Design review: a minibinder against a bacterial YCII-related domain-containing protein

Target, the YCII-related domain-containing protein: MCLHAKVSAMAKYLISFPSAAMVVPDDEWEAVGRDSHAVIEEAKAAGVYVFGGGIDEDTPPVLVSADGTVAVGGYPWAPPLDGGFTVLELPSREEAIAWAARIANACRCNQELRVFQFDPQS

Starting minibinder, 92 residues: SITAEEVARLERHLRRYLRNRRTDREWHARLTEMIAEVRASDDVPDPEEVIAQREAQRAEVEELIAGYTDVIADAREKLRIKRALLAEEEAA

Predicted starting complex, target first:
Amino acid sequence: MCLHAKVSAMAKYLISFPSAAMVVPDDEWEAVGRDSHAVIEEAKAAGVYVFGGGIDEDTPPVLVSADGTVAVGGYPWAPPLDGGFTVLELPSREEAIAWAARIANACRCNQELRVFQFDPQS
Amino acid sequence: SITAEEVARLERHLRRYLRNRRTDREWHARLTEMIAEVRASDDVPDPEEVIAQREAQRAEVEELIAGYTDVIADAREKLRIKRALLAEEEAA
Repeated sequence: MCLHAKVSAMAKYLISFPSAAMVVPDDEWEAVGRDSHAVIEEAKAAGVYVFGGGIDEDTPPVLVSADGTVAVGGYPWAPPLDGGFTVLELPSREEAIAWAARIANACRCNQELRVFQFDPQS
Repeated sequence: SITAEEVARLERHLRRYLRNRRTDREWHARLTEMIAEVRASDDVPDPEEVIAQREAQRAEVEELIAGYTDVIADAREKLRIKRALLAEEEAA
């Protein structure tokens, strides 16, 4: 049997959904939170969890200029960033898709999957 | 009070539901425009496949809008009841 050692390039993956894609009735928030937390604990136990959380939608975004000037709101021509974000470090896109599907099940909504560029300084 | 906290929570949820339903209606409108653009264009490869994908996406957005419409109605009724209870507590 020839064992084929695959070079596993660990990459950071962003798994996210916009707020409007997730409909959670008032009396289901606790269950969705519990299920989402359980998937995060599994990711921590597997050693792949980097960061995650929901955007605090009660804190409006601002634009901050290089000189420290602050304007209320995000970029007016861009969709807002809201909803939830999870960053995992994984050896393949196939594994990232599998994790995204588990998160989609826990959150009751489809998840967008993106990969961060490799940056050894980050 | 606990009742005042529950009212505030429902008010926050209702604001979020209304905002998100508005966003879903905007998504629906954009998908409708994209379908019309593909039908009007003569340079889209396999336009029937593209239209089918956009129609499926639009159907998914319609389900989201219906879901928000239901949770908005529920939140409004719960809020009406809780506000009445709070008014009784504050009068006592």

The site ran along target residues Pro18 to Trp29, with an acidic patch at Glu57 and Asp58. It offered small nonpolar side chains, accessible backbone and a negative charge at target Asp26, and the binder met it with helices 1 and 2. All structures and outcomes here were computed, not measured in an assay. Below, residues belong to the binder unless marked as the target's.

1. The change p.His13Arg replaced a helix 1 histidine that hydrogen-bonded to target Asp26 and lay against target Trp29. The prediction was a better binder than the starting design, and it became the incumbent. Arg13 kept the tryptophan contact and formed a salt bridge with the aspartate. Arginine's dependable positive charge probably suited that carboxylate better than a mostly neutral histidine did.

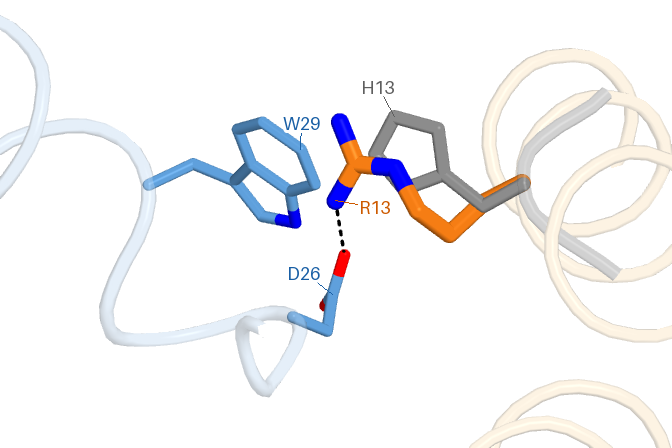
The change p.His13Arg beside target Asp26 and Trp29, with the old side chain gray, the new one orange and target residues blue. Only one of the repeated predictions is pictured each time, with dashes for its possible hydrogen bonds; the discussion ignores those that don't recur across predictions.

2. This design combined p.Arg9Ile, p.Tyr17Val, p.Thr23Phe and p.Tyr68Arg. On helix 1, Arg9 had paired with target Asp26, Tyr17 had hydrogen-bonded to the backbone of target Val24 and Asp26, and Thr23 had touched target Ala20. On helix 2, Tyr68 had bonded to the backbone of target Ser19 and Met22 and covered target Ala20 and Val23. The set was predicted to worsen binding greatly. No reliable pose emerged, perhaps because so much of the interface changed together.

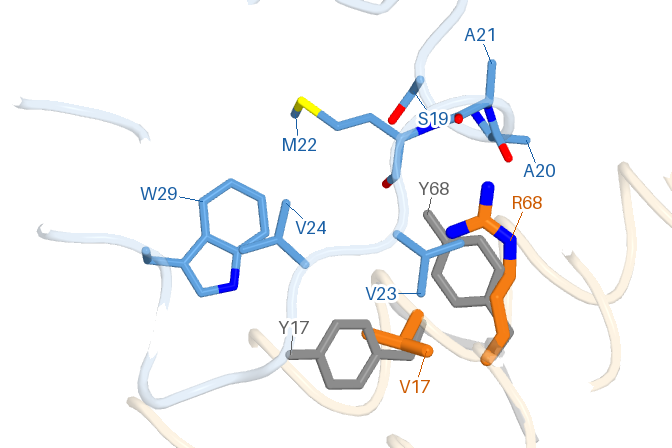
The changes p.Tyr68Arg and p.Tyr17Val, overlaid on the earlier pose near target Ser19 to Val24 and Trp29.

3. The changes were p.Thr3Ile, p.Asn20His, p.Gln57Asn and p.Val71Leu. Asn20 had hydrogen-bonded to target Ser19 and touched target Ala20, while Val71 had rested on target Val23 and Pro25; the others had no stable contact. Versus the incumbent, modelled binding was far worse. His20 reached target Glu57, but Leu71 only grazed the target, and Arg9, Arg13 and Tyr17 lost contacts. The damage could not be assigned from this design alone.

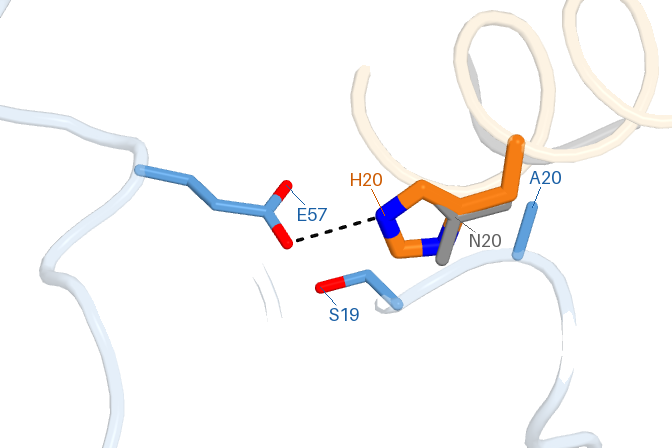
The change p.Asn20His with target Ser19, Ala20 and Glu57.

4. The change p.Arg54Leu removed a helix 2 charge that had no lasting contact with the target. The variant was predicted to engage the target far less strongly than the incumbent did, and it could not be placed reliably. The contacts did not explain this.

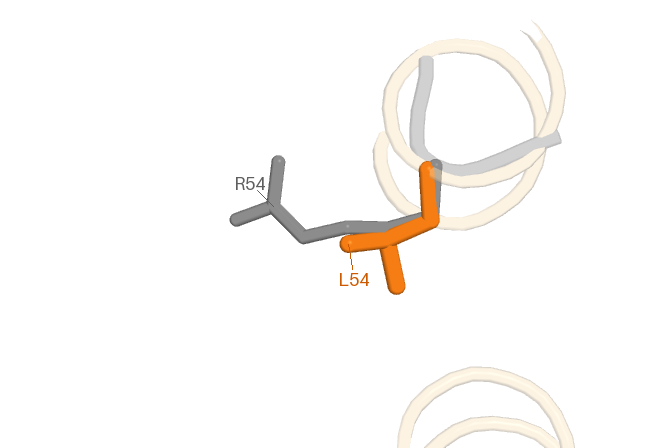
The change p.Arg54Leu, overlaid on the earlier pose, with no target residue near enough to draw.

5. The change p.Asp24His replaced a helix 1 aspartate that only brushed target Ala20. Predicted binding was essentially unaffected, and the incumbent stayed. His24 lay against that alanine and hydrogen-bonded to its backbone, and Arg16 gained a salt bridge to target Asp58. However, Asn20, Thr23 and Trp27 lost packing, so the cost of fitting the ring may have cancelled the gains.

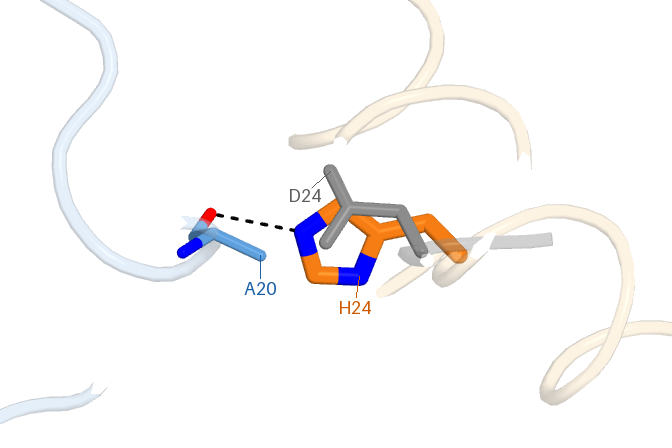
The change p.Asp24His beside target Ala20.

6. The change p.Gly67Val added a branched side chain where helix 2 skimmed target Val23. The prediction was a far poorer binder than the incumbent, with no dependable pose. Glycine may have left the clearance that the helix needed to approach the target.

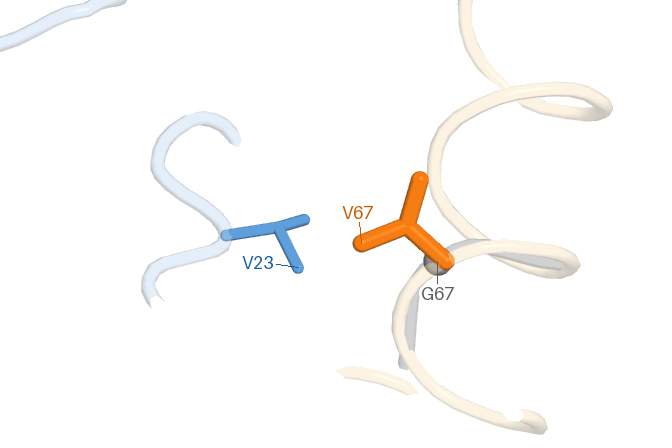
The change p.Gly67Val, overlaid on the earlier pose beside target Val23.

7. The change p.Leu64Phe enlarged a helix 2 residue that sat against target Ala21. It was predicted to worsen binding greatly. Phe64 still touched the alanine, but the pose shifted and Val71 lost its contact with target Val23. The bulkier ring probably displaced the helix.

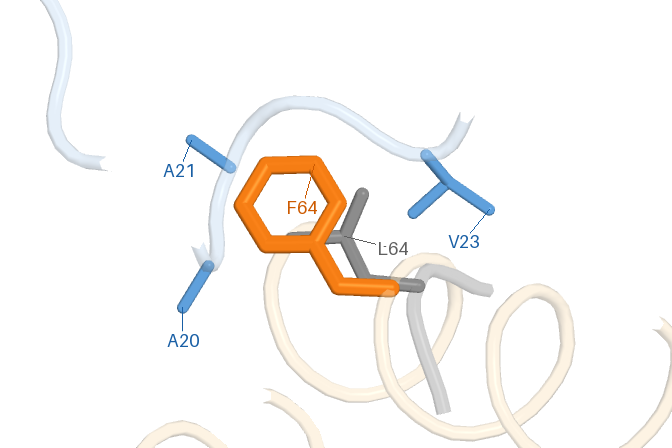
The change p.Leu64Phe with target Ala20, Ala21 and Val23.

8. This design carried p.Leu10Phe, p.Arg13Tyr, p.Tyr17Phe and p.Gly67Pro. Leu10 had brushed target Asp26 and Gly67 target Val23; Arg13 had held target Asp26 and Trp29, and Tyr17 the nearby backbone. Versus the incumbent, computed binding was far worse, and the pose was uncertain. The lost charge, the missing Tyr17 hydroxyl and a proline within a helix were all plausible causes.

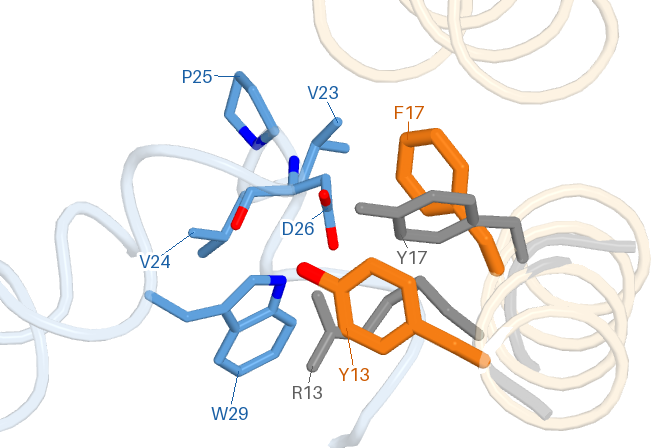
The changes p.Tyr17Phe and p.Arg13Tyr, overlaid on the earlier pose near target Val23 to Asp26 and Trp29.

9. The change p.Asp24Asn swapped the carboxylate that grazed target Ala20 for an amide. The variant was predicted to engage the target more strongly than the incumbent did, and replaced it. Asn24 hydrogen-bonded to the alanine's backbone. Unlike aspartate, asparagine can donate such a bond, and it apparently did so without disturbing its neighbours as histidine had.

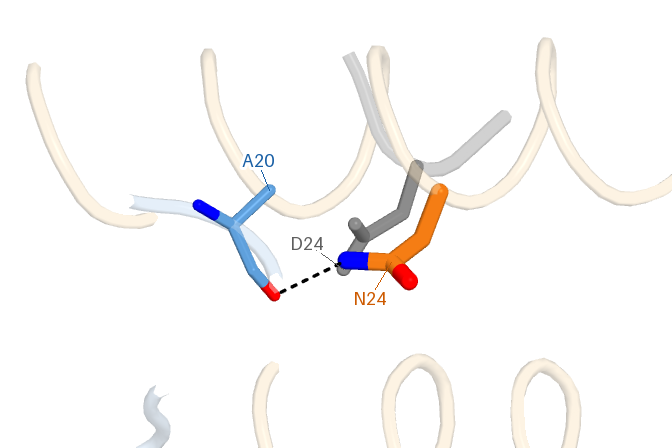
The change p.Asp24Asn beside target Ala20.

10. The changes were p.Glu26Gln, p.Trp27Ala, p.Gln57Asn and p.Tyr68Phe. Trp27 had leaned on target Pro18 and Ala20, and Tyr68 had combined packing with bonds to the target backbone; Glu26 and Gln57 had no stable contact. Under these changes, predicted binding was better, and all were carried forward. Phe68 still covered target Ala20 and Val23, while Ala27 made no lasting contact. The tryptophan and the hydroxyl seemed dispensable here, though no single change could take the credit.

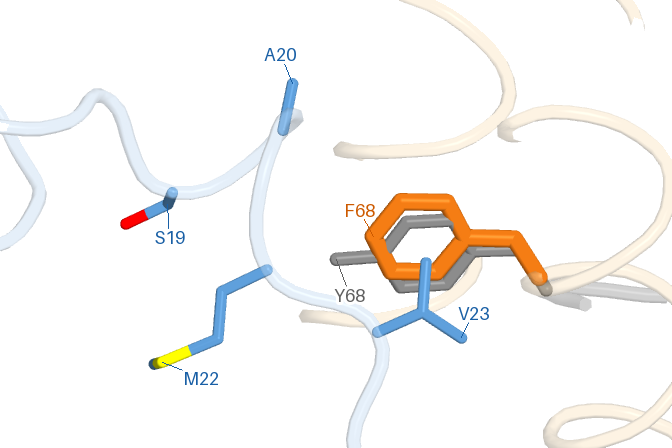
The change p.Tyr68Phe with target Ser19, Ala20, Met22 and Val23.

11. The change p.Phe68Ser removed the ring lying over target Ala20 and Val23. The prediction was a far poorer binder than the incumbent. Ser68 scarcely reached the valine, and a new contact there from Leu64 did not compensate. This nonpolar patch probably needed the broad cover that tyrosine and phenylalanine both gave.

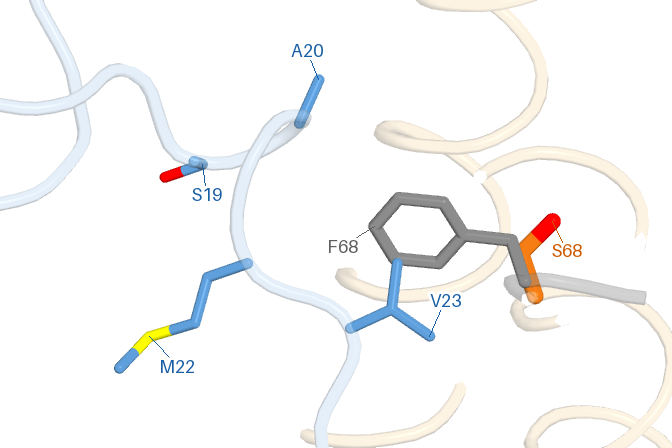
The change p.Phe68Ser with target Ser19, Ala20, Met22 and Val23.

12. This design combined p.Arg13His, p.Tyr17His, p.Leu18Gln and p.Ala73Arg. Arg13 and Tyr17 had both engaged target Asp26 and Trp29, with Tyr17 also bonding to target Val24; Leu18 and Ala73 had no steady target partner. The set was predicted to worsen binding greatly. His13 lost contact, His17 bonded only to target Asp26, and Arg9 let go of that residue. Arg12 replaced Arg16 at target Asp58. A weakened network around target Asp26 was the likely cause.

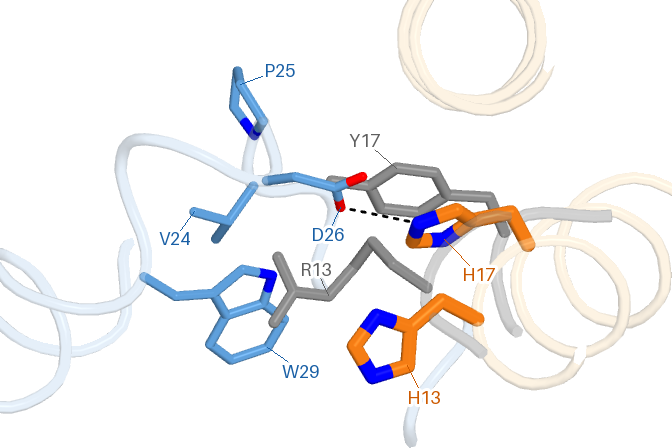
The changes p.Tyr17His and p.Arg13His with target Val24, Pro25, Asp26 and Trp29.

13. The changes were p.Tyr17Glu, p.Asn20Tyr, p.Leu64Val and p.Phe68Ile. Tyr17 had hydrogen-bonded to target Val24, Asp26 and Trp29, and the others had covered target Ser19 to Ala21 and Val23. Versus the incumbent, modelled binding was far worse, with no trustworthy pose. A negative charge near target Asp26 and reshaped packing could both have contributed.

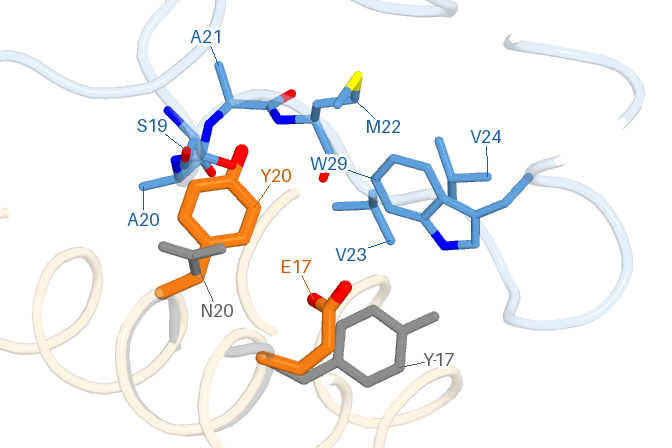
The changes p.Asn20Tyr and p.Tyr17Glu, overlaid on the earlier pose near target Ser19 to Val24 and Trp29.

14. Alone, p.Arg13His restored the starting residue where arginine had paired with target Asp26 and lain against target Trp29. The variant was predicted to engage the target less strongly than the incumbent did. His13 kept both partners and Leu10 gained packing against the aspartate, but the salt bridge became a hydrogen bond. As in design 1, the charge appeared to matter.

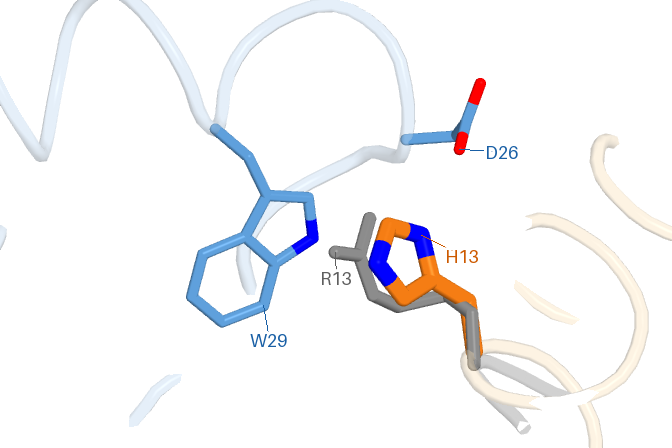
The change p.Arg13His beside target Asp26 and Trp29.

15. The change p.Val71Leu lengthened the helix 2 side chain resting on target Val23 and Pro25. Under it, predicted binding was far worse. Leu71 kept both partners, but Arg9 lost target Asp26, Arg13 lost target Trp29 and Tyr17 lost its bond to target Val24, while Asp74 came near the like charge of target Asp26. The extra bulk probably unsettled the wider interface, and could have sufficed to cause the same losses in design 3.

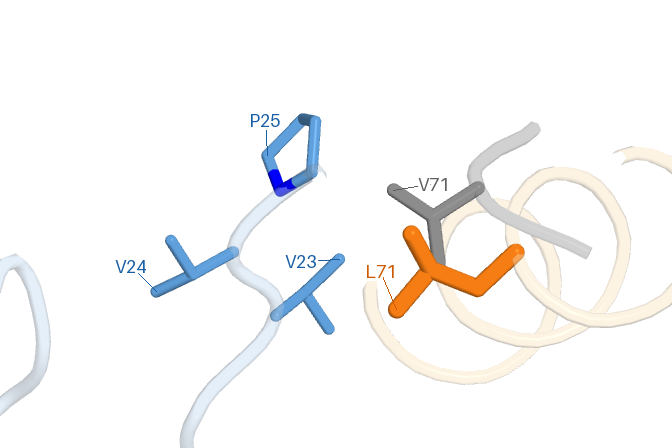
The change p.Val71Leu with target Val23, Val24 and Pro25.

16. This design carried p.Arg16Lys, p.Arg19Met, p.Phe68Val and p.Lys78Arg. Salt bridges had joined Arg16 to target Glu57 and Asp58, Arg19 to target Glu57, and Lys78 to target Asp26; Phe68 had covered target Ala20 and Val23. The prediction was a far poorer binder than the incumbent, without a settled pose. Losing the ring was a plausible cause, given design 11, but the other changes could not be cleared.

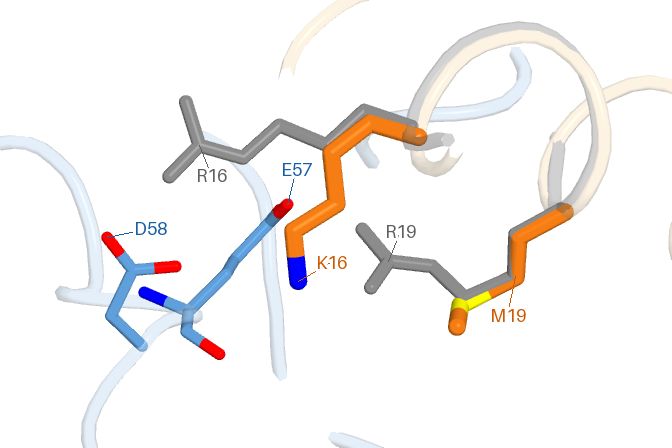
The changes p.Arg16Lys and p.Arg19Met, overlaid on the earlier pose near target Glu57 and Asp58.

17. The change p.Leu10Tyr replaced a helix 1 leucine in glancing contact with target Asp26. It was predicted to worsen binding. Tyr10 hydrogen-bonded to the aspartate, but Arg9, Arg13 and Tyr17 lost the same contacts as in design 15, and Asp74 again approached that acid. The new bond, even with Arg12 reaching target Asp58, seemed worth less than what it displaced.

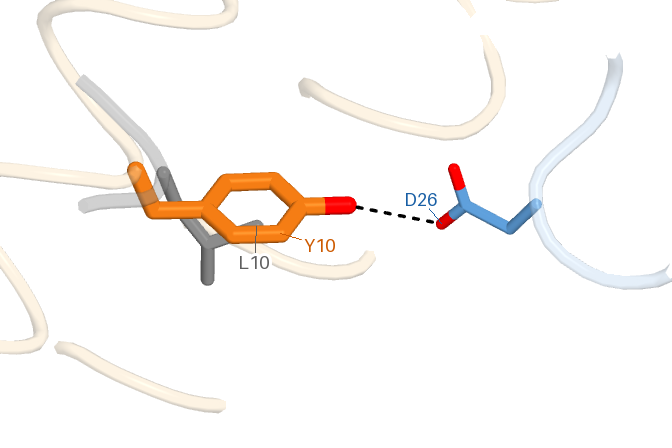
The change p.Leu10Tyr beside target Asp26, with the old binder overlaid on the new pose.

18. The change p.Arg19Lys exchanged the helix 1 partner of target Glu57 for another basic residue. Versus the incumbent, it was predicted to bind about equally well, and Arg19 stayed. Lys19 kept the salt bridge and added one to target Asp82, suggesting that either positive side chain served here.

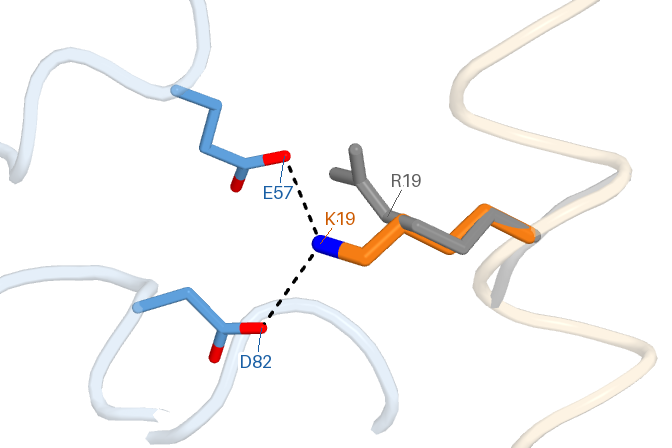
The change p.Arg19Lys with target Glu57 and Asp82.

19. The change p.Lys78Asn put a short, neutral residue where helix 2 had formed a salt bridge with target Asp26. The variant was predicted to engage the target far less strongly than the incumbent did. Asn78 made no stable contact, Arg9 and Arg13 also lost their bridges to that aspartate, and Arg12 took up target Asp58. Lys78 may have held the whole charged cluster in register.

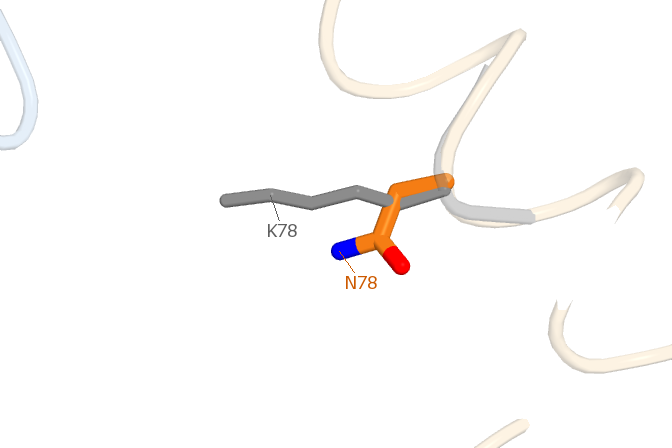
The change p.Lys78Asn, with the old binder overlaid on the new pose and no target residue near enough to draw.

The best design overall was design 10: SITAEEVARLERRLRRYLRNRRTNRQAHARLTEMIAEVRASDDVPDPEEVIAQREANRAEVEELIAGFTDVIADAREKLRIKRALLAEEEAA

It carried p.His13Arg, p.Asp24Asn, p.Glu26Gln, p.Trp27Ala, p.Gln57Asn and p.Tyr68Phe. It was predicted to bind far better than the starting design, and its interface was modelled with confidence.

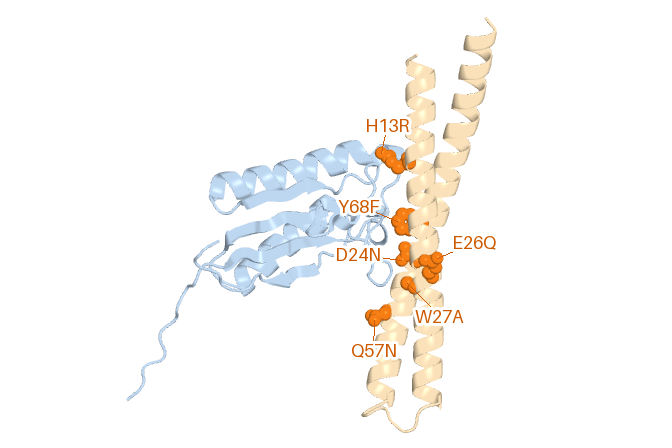
The final complex, with the target pale blue, the binder pale orange and side chains that differ from the start as orange spheres.

The predictions favored positive charge around target Asp26, supplied from both helices by Arg9, Arg13 and Lys78; single changes supported the last two. Arg16 and Arg19 met the acidic patch at target Glu57 and Asp58, and lysine served about as well at position 19. Along the target backbone, the predictions favored a compact, neutral hydrogen-bond donor at position 24. Tyr17 also bonded to the backbone and to target Trp29, although it was only ever changed alongside other residues.

On the nonpolar stretch, the predictions favored a close fit: an aromatic ring at position 68, leucine at 64, valine at 71 and glycine at 67, with Asn20 and Thr23 resting against target Ala20. They argued against added bulk at positions 10, 64, 67 and 71, against a small polar residue at 68, and against removing positive charge near target Asp26. They also favored keeping Arg54, despite its lack of steady target contact. Extra contacts brought no predicted gain when they came at the expense of the network around target Asp26.